Engineer: How does a minibinder cover exposed nonpolar side chains while accommodating the arginines and lysines around them? That is the problem at this site on the ATP-cone domain of the transcriptional repressor NrdR from Delftia acidovorans.

Target: PAIVKKDGRRIEYERAKLLGSFKIALRKRPVSTEQIDAAIERIEERLRNLGEREVLSSRLGEMVMRELKLLDKVGYIRYASVYRSFEDVDD

Starting binder: MSIEEQLDAYVESLSPELVERIVKRIWASPEAIKKLGEVPKGVKDALDKMAKGSEEAYKQIEAAYKVFLELMKETLKEIEAE

Predicted structure:
């Protein structure tokens, strides 16, 4: 699906970008590649179940934070520190 | 010990329930959001570059992480004062 940024620009969903986000957030954390791959698969399944051609980037970010919270508390906070500040700009 | 390792250790010292409570307060606080918005604009670009693993991206993300943890410490003091 296309990912719609807050400014209206559209980008194509790329698994590699999503994987990169998990790797940076979980840098030096005791989380296996298998755990990261499983989290990404759950996100991809949710995107398919929505059945939408376009998904807001904020919605994808929420899915990522949910998975990080389950994987590793530190990774969750690392991601939250950069992501949520950008999401609140539209208010 | 690196700054990142010190920040990680602080987060690990908090229970998951307390972390959730603190984060909810930060995201509900206009003052906290304003402080996070003072982080350099390069953080936004760093999120887009995460797949490349740039050292510059890591440094800018570390800066945001540091600010967020300072907010966490302040928020914990507010919770304890209640």
């Amino acid at each position: 699906p296309a990912i719609v940024k807050k400014d209206g620009r559209r980008i194509e969903y790329e698994r590699a970008k999503l994987l990169g986000s998990f790797k940076i957030a979980l840098r030096k954390r005791p989380v296996s590649t298998e755990q990261i791959d499983a989290a990404i698969e759950r996100i991809e399944e949710r995107l398919r179940n929505l059945g939408e051609r376009e998904v807001l980037s904020s919605r994808l970010g929420e899915m990522v934070m949910r998975e990080l919270k389950l994987l590793d508390k530190v990774g969750y906070i690392r991601y939250a520190s950069v992501y949520r500040s950008f999401e609140d700009v539209d208010d | 010990m690196s700054i990142e390792e010190q920040l990680d250790a602080y987060v690990e010292s908090l229970s998951p329930e307390l972390v959730e409570r603190i984060v909810k307060r930060i995201w509900a606080s206009p003052e906290a959001i304003k402080k996070l918005g003072e982080v350099p604009k390069g953080v936004k670009d760093a999120l887009d570059k995460m797949a490349k693993g740039s050292e510059e991206a890591y440094k800018q993300i570390e800066a945001a992480y540091k600010v967020f943890l300072e907010l966490m410490k302040e928020t914990l003091k507010e919770i304890e004062a209640e």

Analyst: All structures and binding effects here are inferred by computation, not observed.

Engineer: Binder loop residue V43 rests against target V82 and F86. Does V43I improve binding?

Analyst: No, predicted binding is neither better nor worse, so the start stays. Isoleucine only grazes target V82, S85 and F86, so its extra carbon apparently adds little.

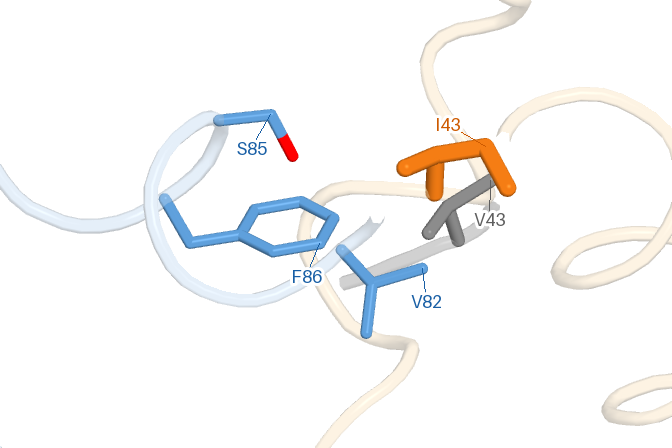
V43I beside target V82, S85 and F86, with the old side chain gray, the new one orange and target residues blue. Each close-up shows one of several predicted models, with close polar atoms joined by dashes; the text counts only contacts that most of the models share.

Engineer: Binder E5 has no steady contact, D8 meets target V74 and R78, and binder W27 covers target M65, A80 and R84. Does E5Q+D8F+W27D damage binding?

Analyst: It does; predicted binding suffers greatly, and no reliable pose emerges. Losing the salt bridge to target R78 or replacing a large ring with a charge could each be responsible.

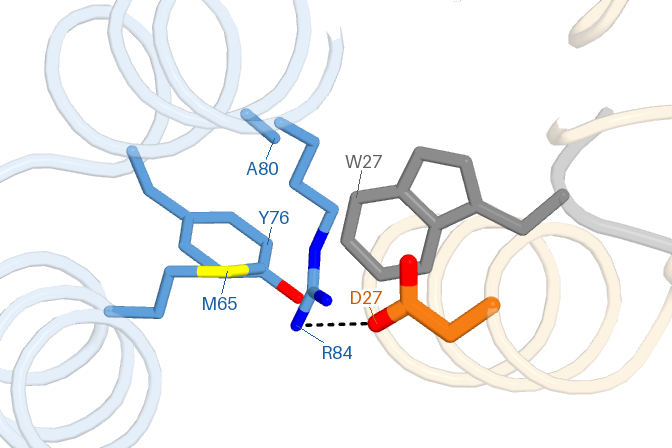
W27D with target M65, Y76, A80 and R84.

Engineer: Binder E4 pairs with target R27 and R78, and binder E12 with target R29. Will the target be bound less tightly after E4A+E12M?

Analyst: No, about equally tightly in the model. Those salt bridges vanish while the methionine lies against target K73 and V74, suggesting they are dispensable or compensated.

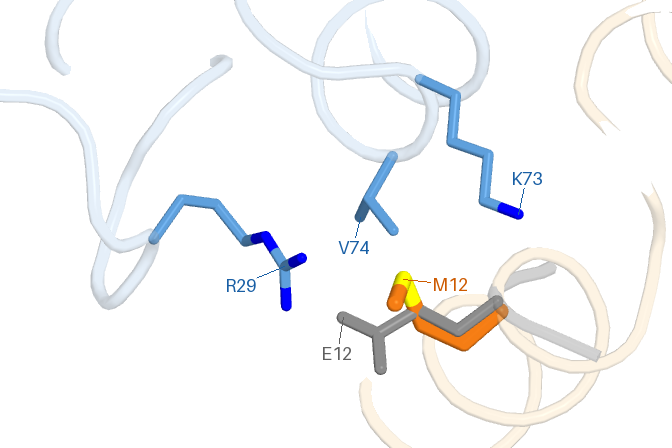
E12M with target R29, K73 and V74.

Engineer: Binder I33 touches target D88. Does I33M hold on more tightly?

Analyst: Seemingly not; its predicted grip stays similar. Methionine meets target R84 instead, perhaps an even trade.

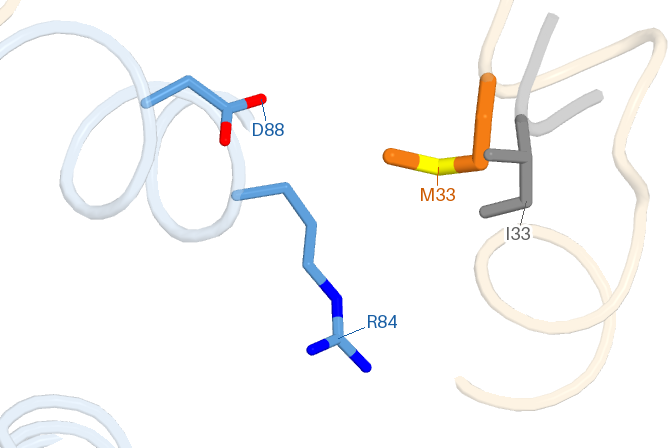
I33M with target R84 and D88.

Engineer: In the binder's second helix, V23 grazes target Y76 and I77, while binder loop residue D45 has no steady partner. Is V23M+D45N an improvement?

Analyst: Yes, a predicted improvement, making it the best design so far. The pose shifts, M23 settles against both target residues, and binder L7 reaches target I77. Binder N45 stays free, so methionine's longer reach is a plausible cause, though not isolated.

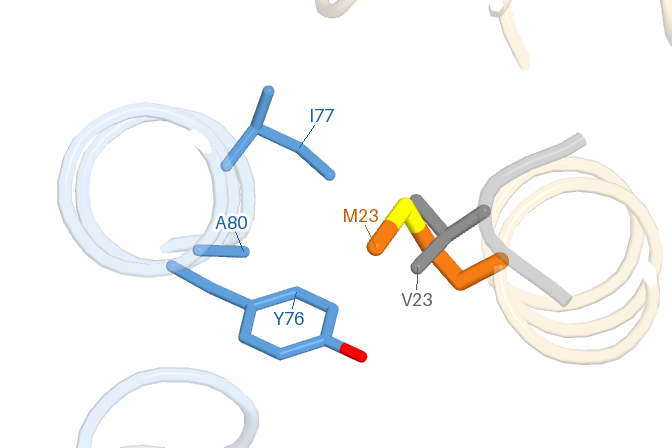
V23M with target Y76, I77 and A80.

Engineer: Binder L36 now brushes target S81, and binder F68 covers target I77, A80 and S81. Does L36H+F68L damage binding?

Analyst: It doesn't; computed binding is stable, though neither mutation is kept. Histidine makes no steady contact, while leucine retains target I77 and S81, which may suffice.

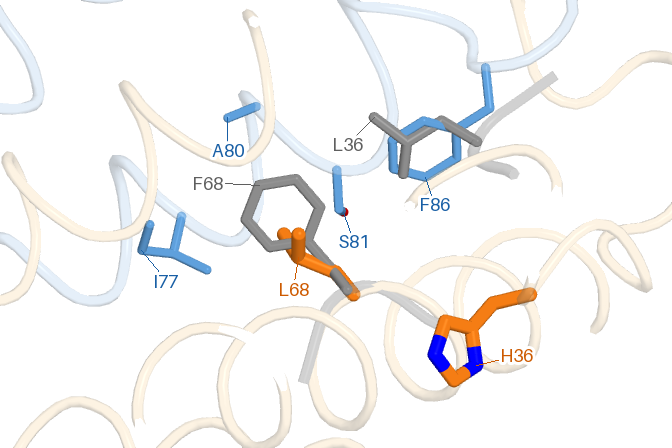
F68L and L36H with target I77, A80, S81 and F86.

Engineer: Y58, in the binder's fifth helix, just reaches target R27. Will binding be less tight after Y58E?

Analyst: No, about equally tight by prediction. Glutamate forms no steady salt bridge; a nearby opposite charge does not guarantee one.

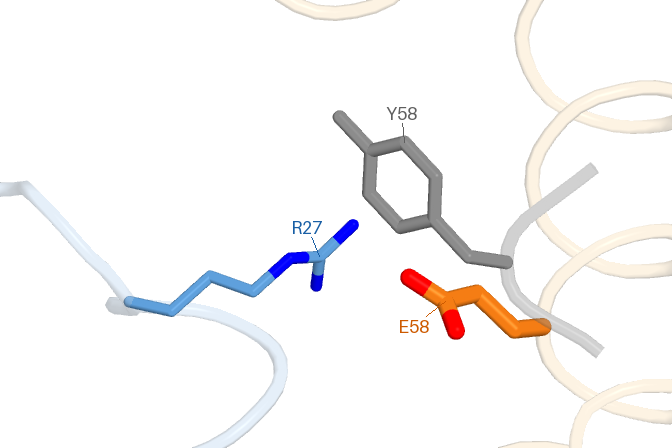
Y58E with target R27.

Engineer: I33, in the binder's third helix, now skims target R84. Does I33V hold on more tightly?

Analyst: Seemingly not; the modelled grip stays similar. Valine skims the same residue, and binder W27 loses target A80 at no evident cost.

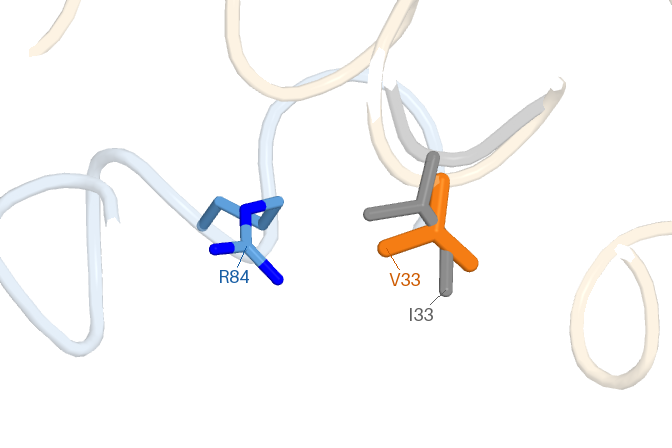
I33V with target R84.

Engineer: Binder I33 still skims target R84, binder A46 has no steady contact, and binder A64 grazes target S81 and V82. Does I33M+A46L+A64L improve binding?

Analyst: Yes, predicted binding improves, and all three carry forward. Both leucines press against target V82 and F86, while methionine has no steady partner. Better coverage of that nonpolar patch probably helps, though the mutations' shares cannot be separated.

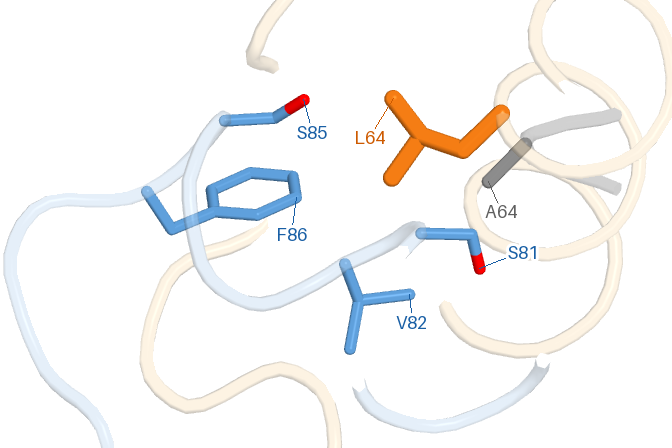
A64L with target S81, V82, S85 and F86.

Engineer: Binder loop residue L14 makes a backbone hydrogen bond to target K73. Does L14E damage binding?

Analyst: It does; predicted binding suffers. That bond survives, but binder E12 loses its own to target K73, and binder L46 leaves target V82. The leucine may support the loop's shape.

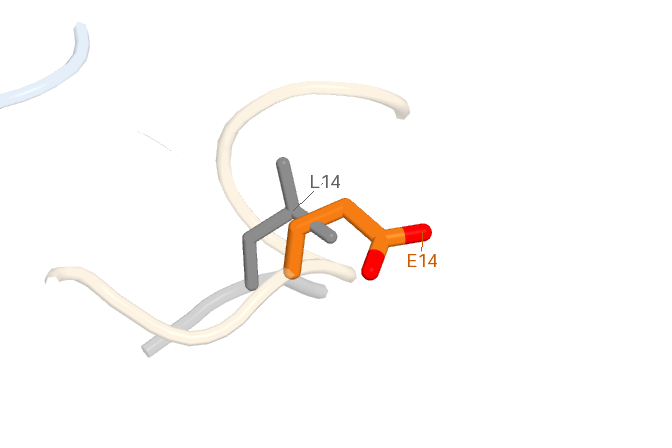
L14E, with no target residue close enough to draw.

Engineer: Binder E12 contacts target R29, K73 and V74, and binder L46 covers target V82 and F86. Will the target be bound less tightly after E12G+L46H?

Analyst: Yes, less tightly in the model. Glycine keeps only the backbone bond to target K73, and histidine only target F86. A more flexible helix or poorer nonpolar coverage could explain it.

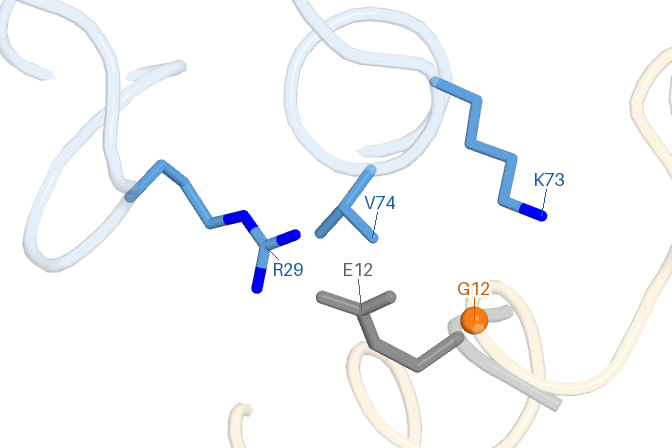
E12G with target R29, K73 and V74.

Engineer: Binder V11 nestles among target K73, V74 and I77; binder L36 grazes target S85, and binder M50 meets target I24. Does V11K+L36F+M50I hold on more tightly?

Analyst: Seemingly not; its predicted grip loosens drastically, leaving no dependable pose. Lysine in a nonpolar contact beside target K73 is a reasonable suspect, but the other mutations may contribute.

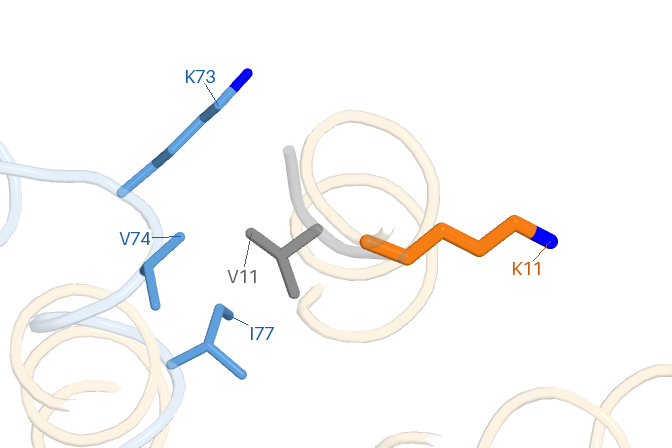
V11K, laid onto the earlier design's pose, with target K73, V74 and I77.

Engineer: M50, in the binder's fourth helix, rests on target I24. Is M50A an improvement?

Analyst: Yes, a computed improvement, giving the best design so far. Alanine still touches target I24, while binder E4 and D8 gain salt bridges to target R78 and R29, respectively. Less bulk may let the binder seat better.

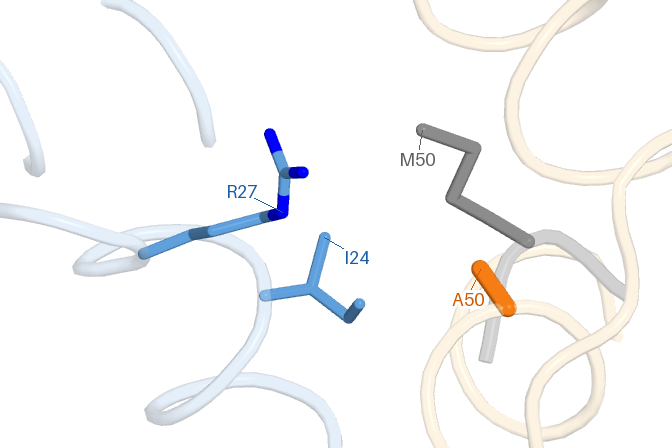
M50A with target I24 and R27.

Engineer: Binder M33 lightly touches target R84. Does M33G damage binding?

Analyst: It doesn't; predicted binding improves, and glycine is kept. Its own contact remains slight, but binder W27 trades target Y76 for A80, Y83 and a backbone hydrogen bond to R84. Since isoleucine, methionine and valine behave alike here, glycine's backbone freedom or missing side chain may permit that adjustment.

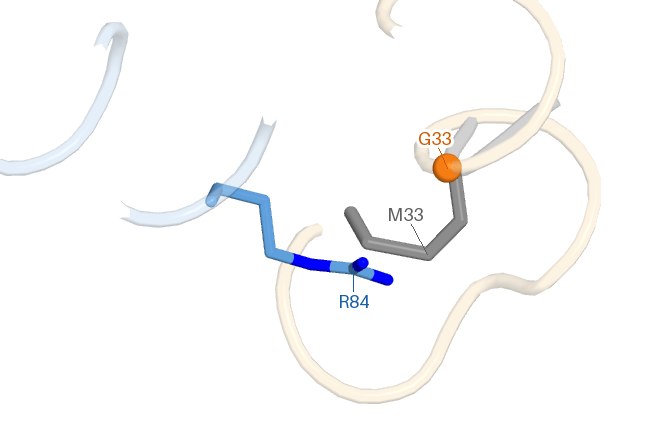
M33G with target R84.

Engineer: Binder M23 lies against target Y76 and I77, and binder L47 against target S21, I24, Y79 and V82. Will binding be less tight after M23V+L47F?

Analyst: Yes, less tight by prediction. Valine loses target I77; phenylalanine keeps leucine's partners, but binder L46 loses target F86. Shorter reach, crowding by the ring, or both may be responsible.

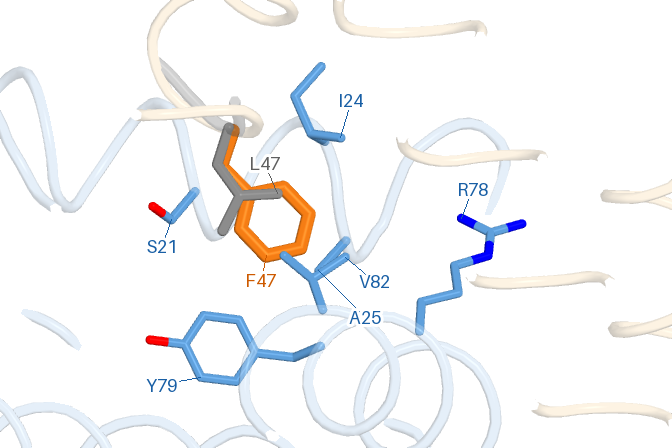
L47F with target S21, I24, Y79 and V82.

Engineer: Binder L36 now contacts target R84 and S85, with a backbone hydrogen bond to the latter. Does L36W hold on more tightly?

Analyst: Seemingly not; the modelled grip loosens. Tryptophan meets target S81 and R84 without that bond, and binder W27 loses its bond to target R84. The ring is probably too bulky for this arrangement.

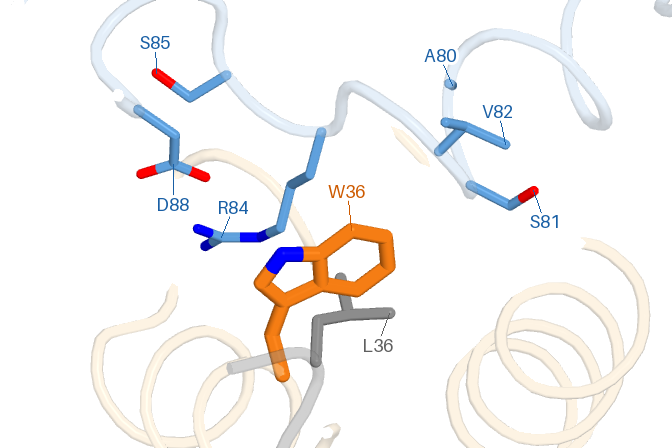
L36W with target S81, R84 and S85.

Engineer: Binder K41 hydrogen-bonds to target S85 and, like binder L46, leans on target F86. Binder N45 grazes target D90 and D91. Does K41Q+N45A+L46A improve binding?

Analyst: No, it is a predicted regression. None of the replacements holds a steady contact, and losing those with target S85 and F86 is the likely cost.

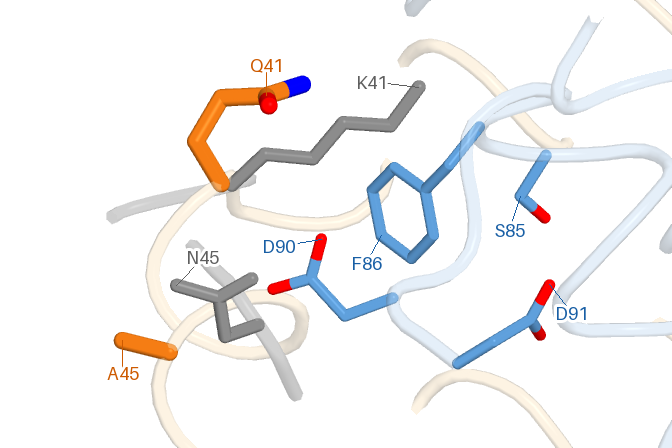
K41Q and N45A with target S85, F86, D90 and D91.

Engineer: Which design is best overall?

Analyst: The one from the M33G step, predicted to bind far better than the start, from which it differs by V23M+I33G+D45N+A46L+M50A+A64L.

Its sequence: MSIEEQLDAYVESLSPELVERIMKRIWASPEAGKKLGEVPKGVKNLLDKAAKGSEEAYKQIEALYKVFLELMKETLKEIEAE

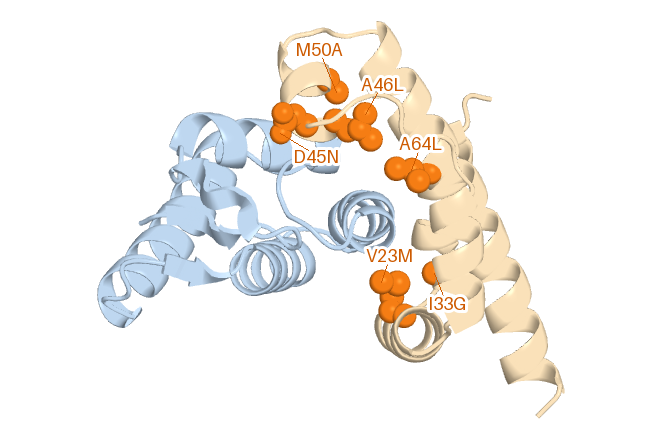
The final complex, with the target pale blue, the binder pale orange and side chains that differ from the start as orange spheres.

Engineer: What does this target want from a binder?

Analyst: The predictions favor nonpolar coverage of the target's helical surface from V74 to F86. Binder V11, M23 and F68 gather around target I77, and binder W27 spans target M65, A80, Y83 and R84. Binder leucines 46, 47 and 64 cover target V82 and F86 between them, while binder L36 and K41 hydrogen-bond to target S85. Much of this evidence comes from combined mutations.

At the rim, binder E4, D8, E12 and E20 pair with target arginines and lysine, though E4 and E12 appear replaceable. Small residues are favored at binder positions 33 and 50. The predictions disfavor glutamate at binder position 14 and tryptophan at 36 and, less certainly, charges at 11 or 27 and histidine or alanine at 46.